# Side-chain swaps in a minibinder against 6-carboxy-5,6,7,8-tetrahydropterin synthase

The target is 6-carboxy-5,6,7,8-tetrahydropterin synthase from Alphaproteobacteria, or possibly one domain of it: MKKIISKNFYFEAAHKLESSVNEKNNNVHGHSYFVEIAILDLNSNIEKTGYILDFNLFNLEIKNIKNCLDHSYLNDITGLENPTLENIGVYIYKKLKERKLNVCRIVVKRKSCGESFYLEI

The starting minibinder is: SESPEARRARREMREALKKLPKDASPEEVVGVKFEALLKLHKANKEELAPIFSELVAEWERSR

All structures and binding effects described here are computed predictions, not laboratory measurements.

## Round 1: p.Phe52Gly

What happens when Phe52, in the binder's second helix, becomes glycine?

The design is far less likely to bind, by the model. Phe52 rests against target Glu12, Ala13, Ala14, His71 and Ser72, and with glycine the binder cannot be placed reliably. Losing the ring probably empties this patch, and glycine may also loosen the helix.

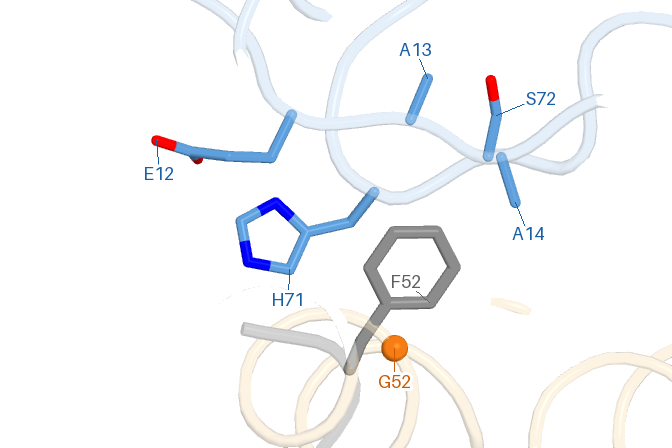
The p.Phe52Gly swap, with the old side chain in gray, the new residue in orange and target Glu12, Ala13, Ala14, His71 and Ser72 in blue. Only one of the repeated predictions is pictured each time, with dashes for its possible hydrogen bonds; some don't hold up in repeat predictions, and the text doesn't count them.

## Round 2: p.Glu27Asn

How does a shorter, neutral asparagine fare in place of binder Glu27?

It ranks about level with the parent sequence, the best design so far, and is not kept. Either side chain at this second-helix position only grazes the target's own Asn27.

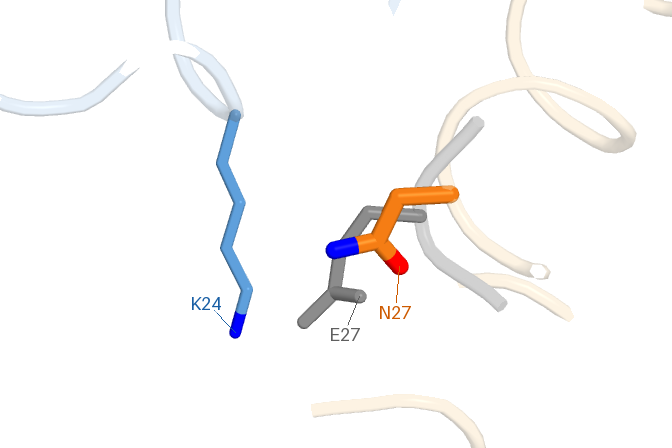
The p.Glu27Asn swap beside target Lys24.

## Round 3: p.Lys45Glu

What if glutamate reverses the charge of Lys45, midway along the same helix?

The variant scores far below the parent sequence. Lys45 only brushes target His71 and Ser72, yet glutamate leaves no dependable binding arrangement. Such light contacts do not explain the drop, though repulsion from nearby target Asp70 is possible.

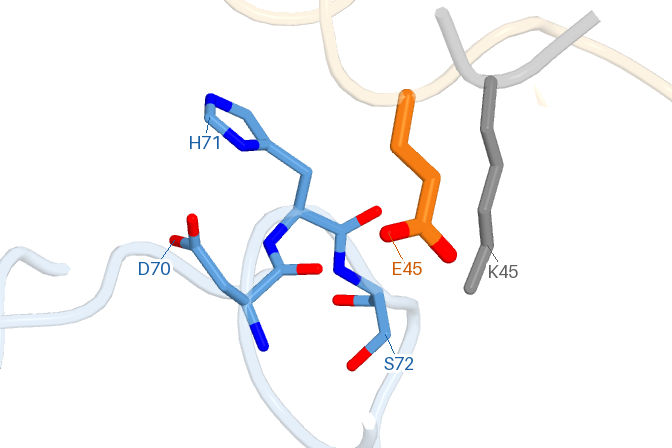
The p.Lys45Glu variant laid onto the parent's pose, with target Asp70, His71 and Ser72.

## Round 4: p.Phe52Leu

How does leucine compare with the binder's Phe52?

This design is expected to be a weaker binder. Leucine still meets target Glu12, Ala13, Ala14 and His71 but misses Ser72. Binder His41 also loses its hydrogen bond to the target's His71 backbone, while binder Glu60 and Arg63 stop packing against target Ser112 and Cys113, respectively. A smaller, branched side chain seems to replace the flat ring only in part.

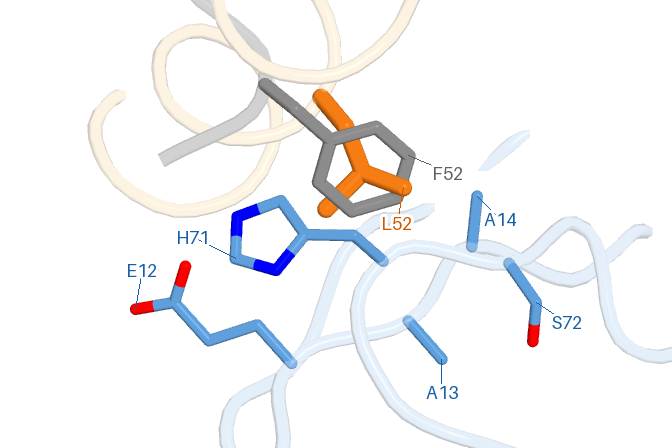
The p.Phe52Leu swap among target Glu12, Ala13, Ala14, His71 and Ser72.

## Round 5: p.Arg63Ile

What does isoleucine do in place of Arg63, in the loop at the binder's tail?

Predicted binding is essentially unchanged, and arginine stays. It hydrogen-bonds to the backbone of target Ser112 and leans on Cys113, whereas isoleucine makes no lasting contact. Those interactions appear dispensable, perhaps because chain ends are mobile.

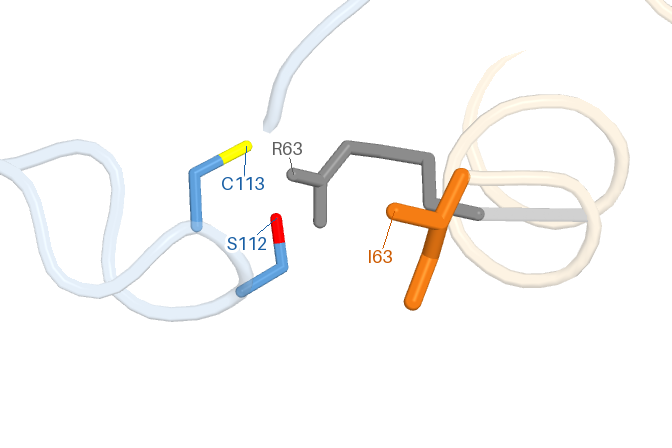
The p.Arg63Ile swap near target Ser112 and Cys113.

## Round 6: p.Glu28Asp

What follows from shortening Glu28, in the binder's second helix, to aspartate?

The design scores about the same, so the parent sequence stands. A glancing contact with target Asn27 becomes a hydrogen bond, and binder Trp59 gains contact with target Gly30. A hydrogen bond at the rim may add little because water competes for it.

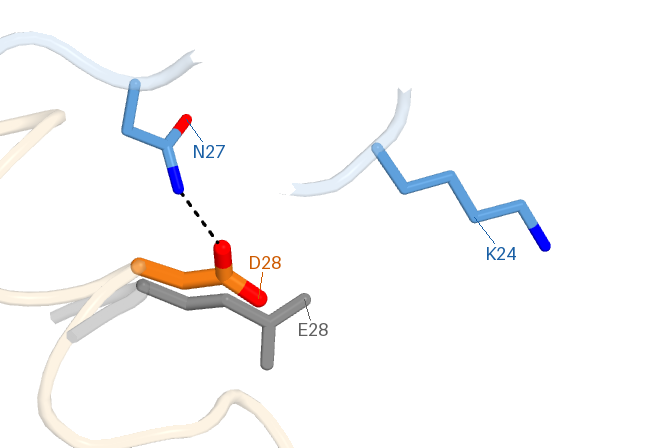
The p.Glu28Asp swap with target Lys24 and Asn27.

## Round 7: p.Trp59Phe

What if Trp59, late in the binder's second helix, becomes phenylalanine?

The variant ranks better and becomes the parent sequence. Tryptophan lies against target His29, His31 and Cys113, while phenylalanine covers the continuous stretch of His29, Gly30 and His31. The smaller ring may sit more neatly over this strand, where glycine leaves the backbone accessible. The gain comes even though binder Phe34 loses touch with target His29.

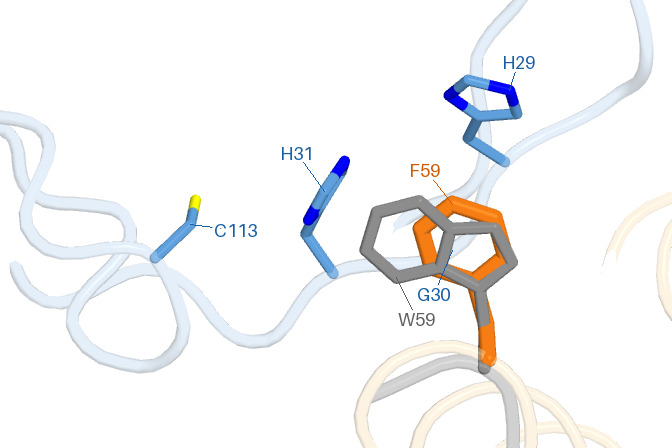
The p.Trp59Phe swap with target His29, Gly30, His31 and Cys113.

## Round 8: p.Glu60Tyr

How does the binder respond to tyrosine in place of neighboring Glu60?

By the model, it is much less likely to bind. Glu60 hydrogen-bonds to the backbone of target Ser32 and to Ser112, against which it also packs. With tyrosine, no convincing complex emerges. A rigid, neutral ring probably cannot reproduce the carboxylate's link between the serines.

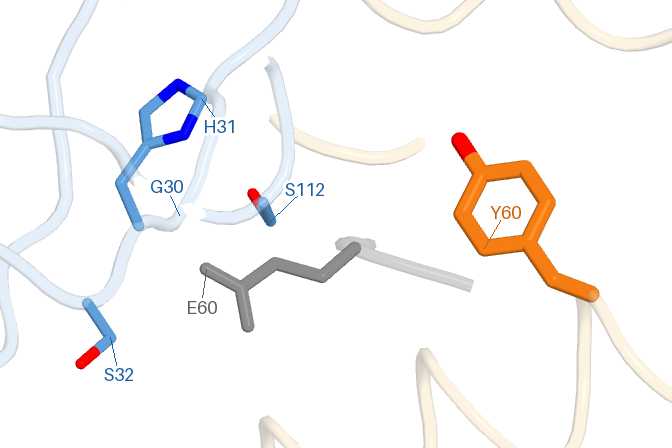
The p.Glu60Tyr variant overlaid on the parent's pose, with target Gly30, His31, Ser32 and Ser112.

## Round 9: p.Glu35Phe

What comes of exchanging Glu35, in the binder's second helix, for phenylalanine?

The design is predicted to bind far more weakly. In the current parent sequence, Glu35 forms a salt bridge with target Lys16 and touches Val28. Phenylalanine keeps only the Val28 contact, and the binder shifts on the target. Extra hydrophobic surface apparently cannot make up for the charge pair.

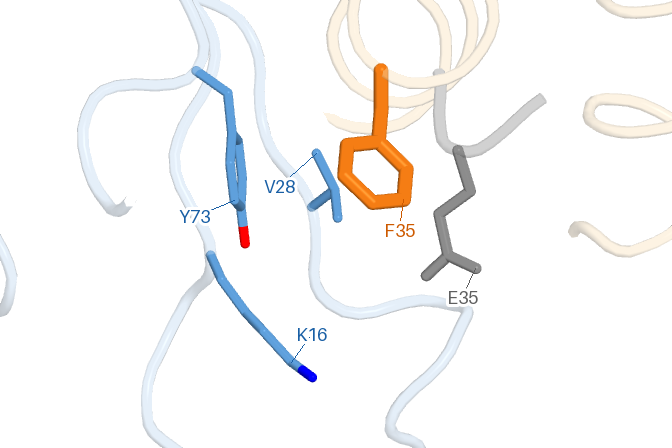
The p.Glu35Phe swap beside target Lys16, Val28 and Tyr73.

## Round 10: p.Leu38Trp

What happens one helical turn along, when binder Leu38 becomes tryptophan?

This variant is predicted to bind more tightly, and Trp38 joins Phe59 in the parent sequence. Leucine reaches only target Val28 and Tyr73. Tryptophan keeps both, extends to Lys16, Asn75 and Asp76, and forms a hydrogen bond to Asp76 and a backbone hydrogen bond with Tyr73.

Binder Phe34 and His41 now also settle against target Tyr73, with Phe34 adding a backbone hydrogen bond to it. The indole likely suits this partly polar patch because it combines a broad face with a hydrogen-bond donor.

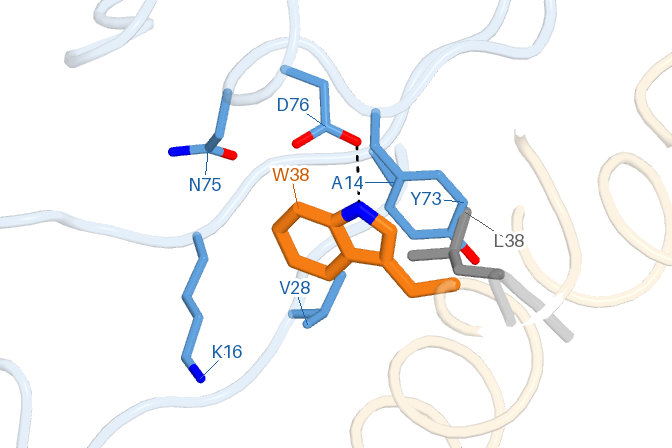
The p.Leu38Trp swap among target Ala14, Lys16, Val28, Tyr73, Asn75 and Asp76.

## Round 11: p.Phe34Val

How does valine fare in place of Phe34, on the same face of the binder helix?

It ranks far worse than the parent sequence. Phe34 spans target Ala14, Val28, Gly30 and Tyr73, but valine touches only Val28 and lacks the backbone hydrogen bond with Tyr73. The salt bridge from binder Glu35 to target Lys16 disappears too. Valine is probably too short to tie these target segments together.

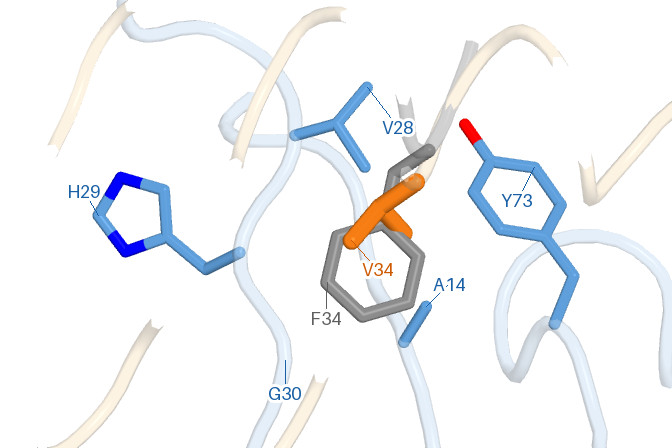
The p.Phe34Val swap with target Ala14, Val28, His29, Gly30 and Tyr73.

## Round 12: p.Phe59Met

What if methionine takes over from the binder's Phe59?

The result is expected to be a much weaker binder. Methionine retains target His29 but gives up Gly30 and His31. Since tryptophan and phenylalanine both reach the two histidines, this surface seems to prefer an aromatic face to a flexible hydrophobic chain.

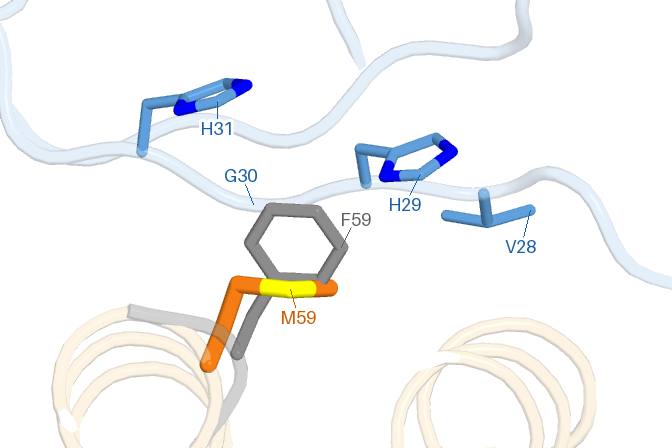
The p.Phe59Met swap near target Val28, His29, Gly30 and His31.

## Round 13: p.Val56Ala

What is the effect of alanine at Val56, in the binder's second helix?

The design scores far below the parent sequence. Valine nestles against target Glu12, Gly30 and His31, whereas alanine reaches only Glu12. Binder Glu60 also loses its packing against target Ser112, and a new contact between binder Lys42 and target Asp76 does not compensate. Alanine likely leaves a gap between the binder's rings at 52 and 59.

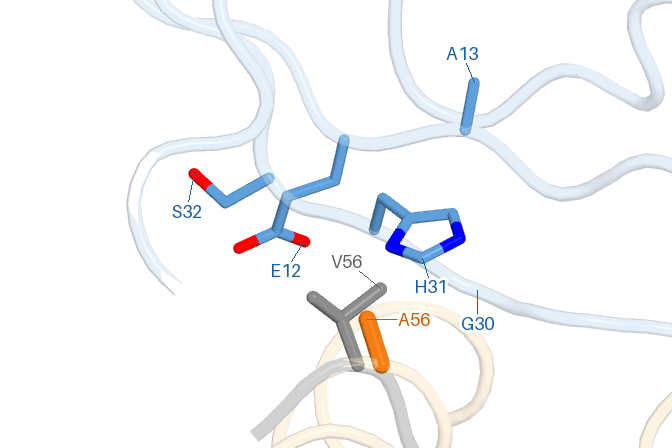
The p.Val56Ala swap with target Glu12, Ala13, Gly30, His31 and Ser32.

## Round 14: p.Glu60Phe

How does phenylalanine compare with the binder's Glu60?

Binding is far less likely, by the model. Glutamate's hydrogen bonds to target Ser32 and Ser112 give way to a complex too uncertain to interpret. As with tyrosine, a bulky ring seems poorly matched to this polar site.

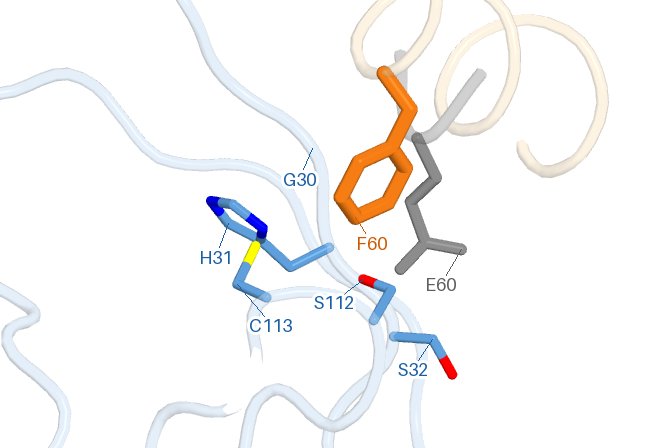
The p.Glu60Phe variant placed on the parent's pose, with target Gly30, His31, Ser32, Ser112 and Cys113.

## Round 15: p.Glu28Gln

What happens when glutamine removes the charge of binder Glu28?

The ranking hardly moves, and the swap is not carried forward. Both residues merely skim target Asn27. Together with the aspartate result, this suggests that small changes of length or charge matter little here.

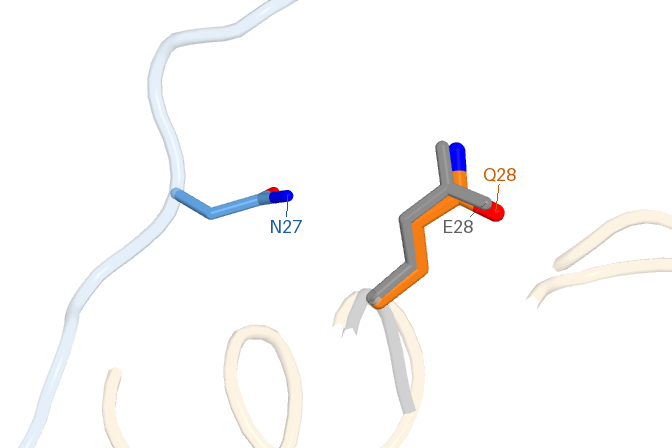
The p.Glu28Gln swap beside target Asn27.

## Round 16: p.Phe52Tyr

What if binder Phe52 gains a hydroxyl group and becomes tyrosine?

The variant is predicted to bind much more weakly. Tyrosine hydrogen-bonds to the backbones of target Ala14 and Ser72 and stays against Glu12, Ala13 and His71, but loses phenylalanine's packing with Ala14, Ser72 and Tyr73. Binder Phe34 lets go of target Tyr73, and binder Trp38 trades target Lys16 for Ser72. Accommodating the hydroxyl may cost more in surrounding fit than its hydrogen bonds return.

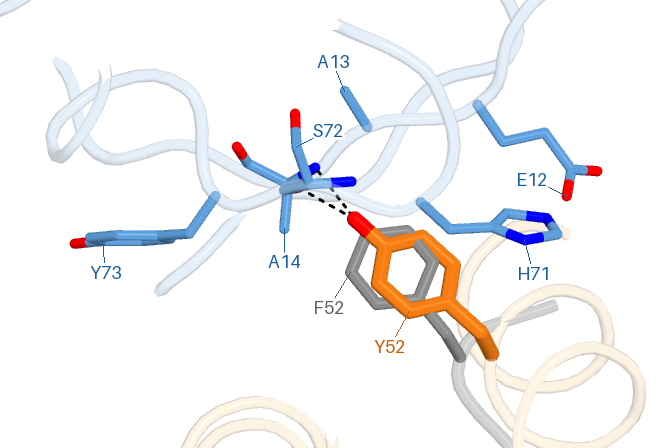
The p.Phe52Tyr swap among target Glu12, Ala13, Ala14, His71, Ser72 and Tyr73.

## The design with p.Leu38Trp and p.Trp59Phe

The best design carries these two swaps and ranks far better than the start, with a confidently predicted interface: SESPEARRARREMREALKKLPKDASPEEVVGVKFEALWKLHKANKEELAPIFSELVAEFERSR

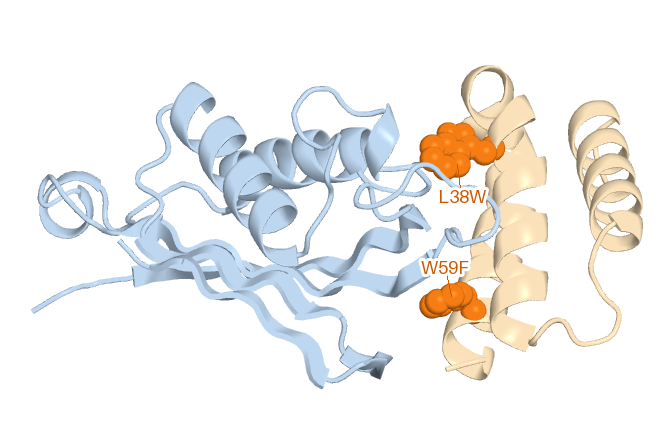
The whole final complex, with the target in pale blue, the binder in pale orange and side chains that differ from the start as orange spheres.

## What does this target want from a binder?

The predictions favor one long helix presenting a largely aromatic face. On the binder, that means Phe34 spanning target Ala14, Val28, Gly30 and Tyr73, Trp38 reaching target Asp76, and Phe52 covering target Glu12 to Ala14 and His71 to Tyr73. Binder Val56 and Phe59 complete the face over target Gly30 and His31.

Around it, the predictions favor keeping binder Glu35 for target Lys16, and binder Glu60 for target Ser32 and Ser112. Lysine is preferred to glutamate at binder position 45, where in the final complex it hydrogen-bonds to the backbones of target Asn67 and Asp70. Binder His41, Ala49 and Ser53 all contact target His71, but their alternatives are untested.

The predictions disfavor smaller side chains at binder positions 34, 52 and 56, tyrosine at 52, methionine at 59, and aromatic rings at 35 or 60. The swaps tried at 27, 28 and 63 make little difference. Close fit appears to count for more than bulk or added hydrogen bonds alone.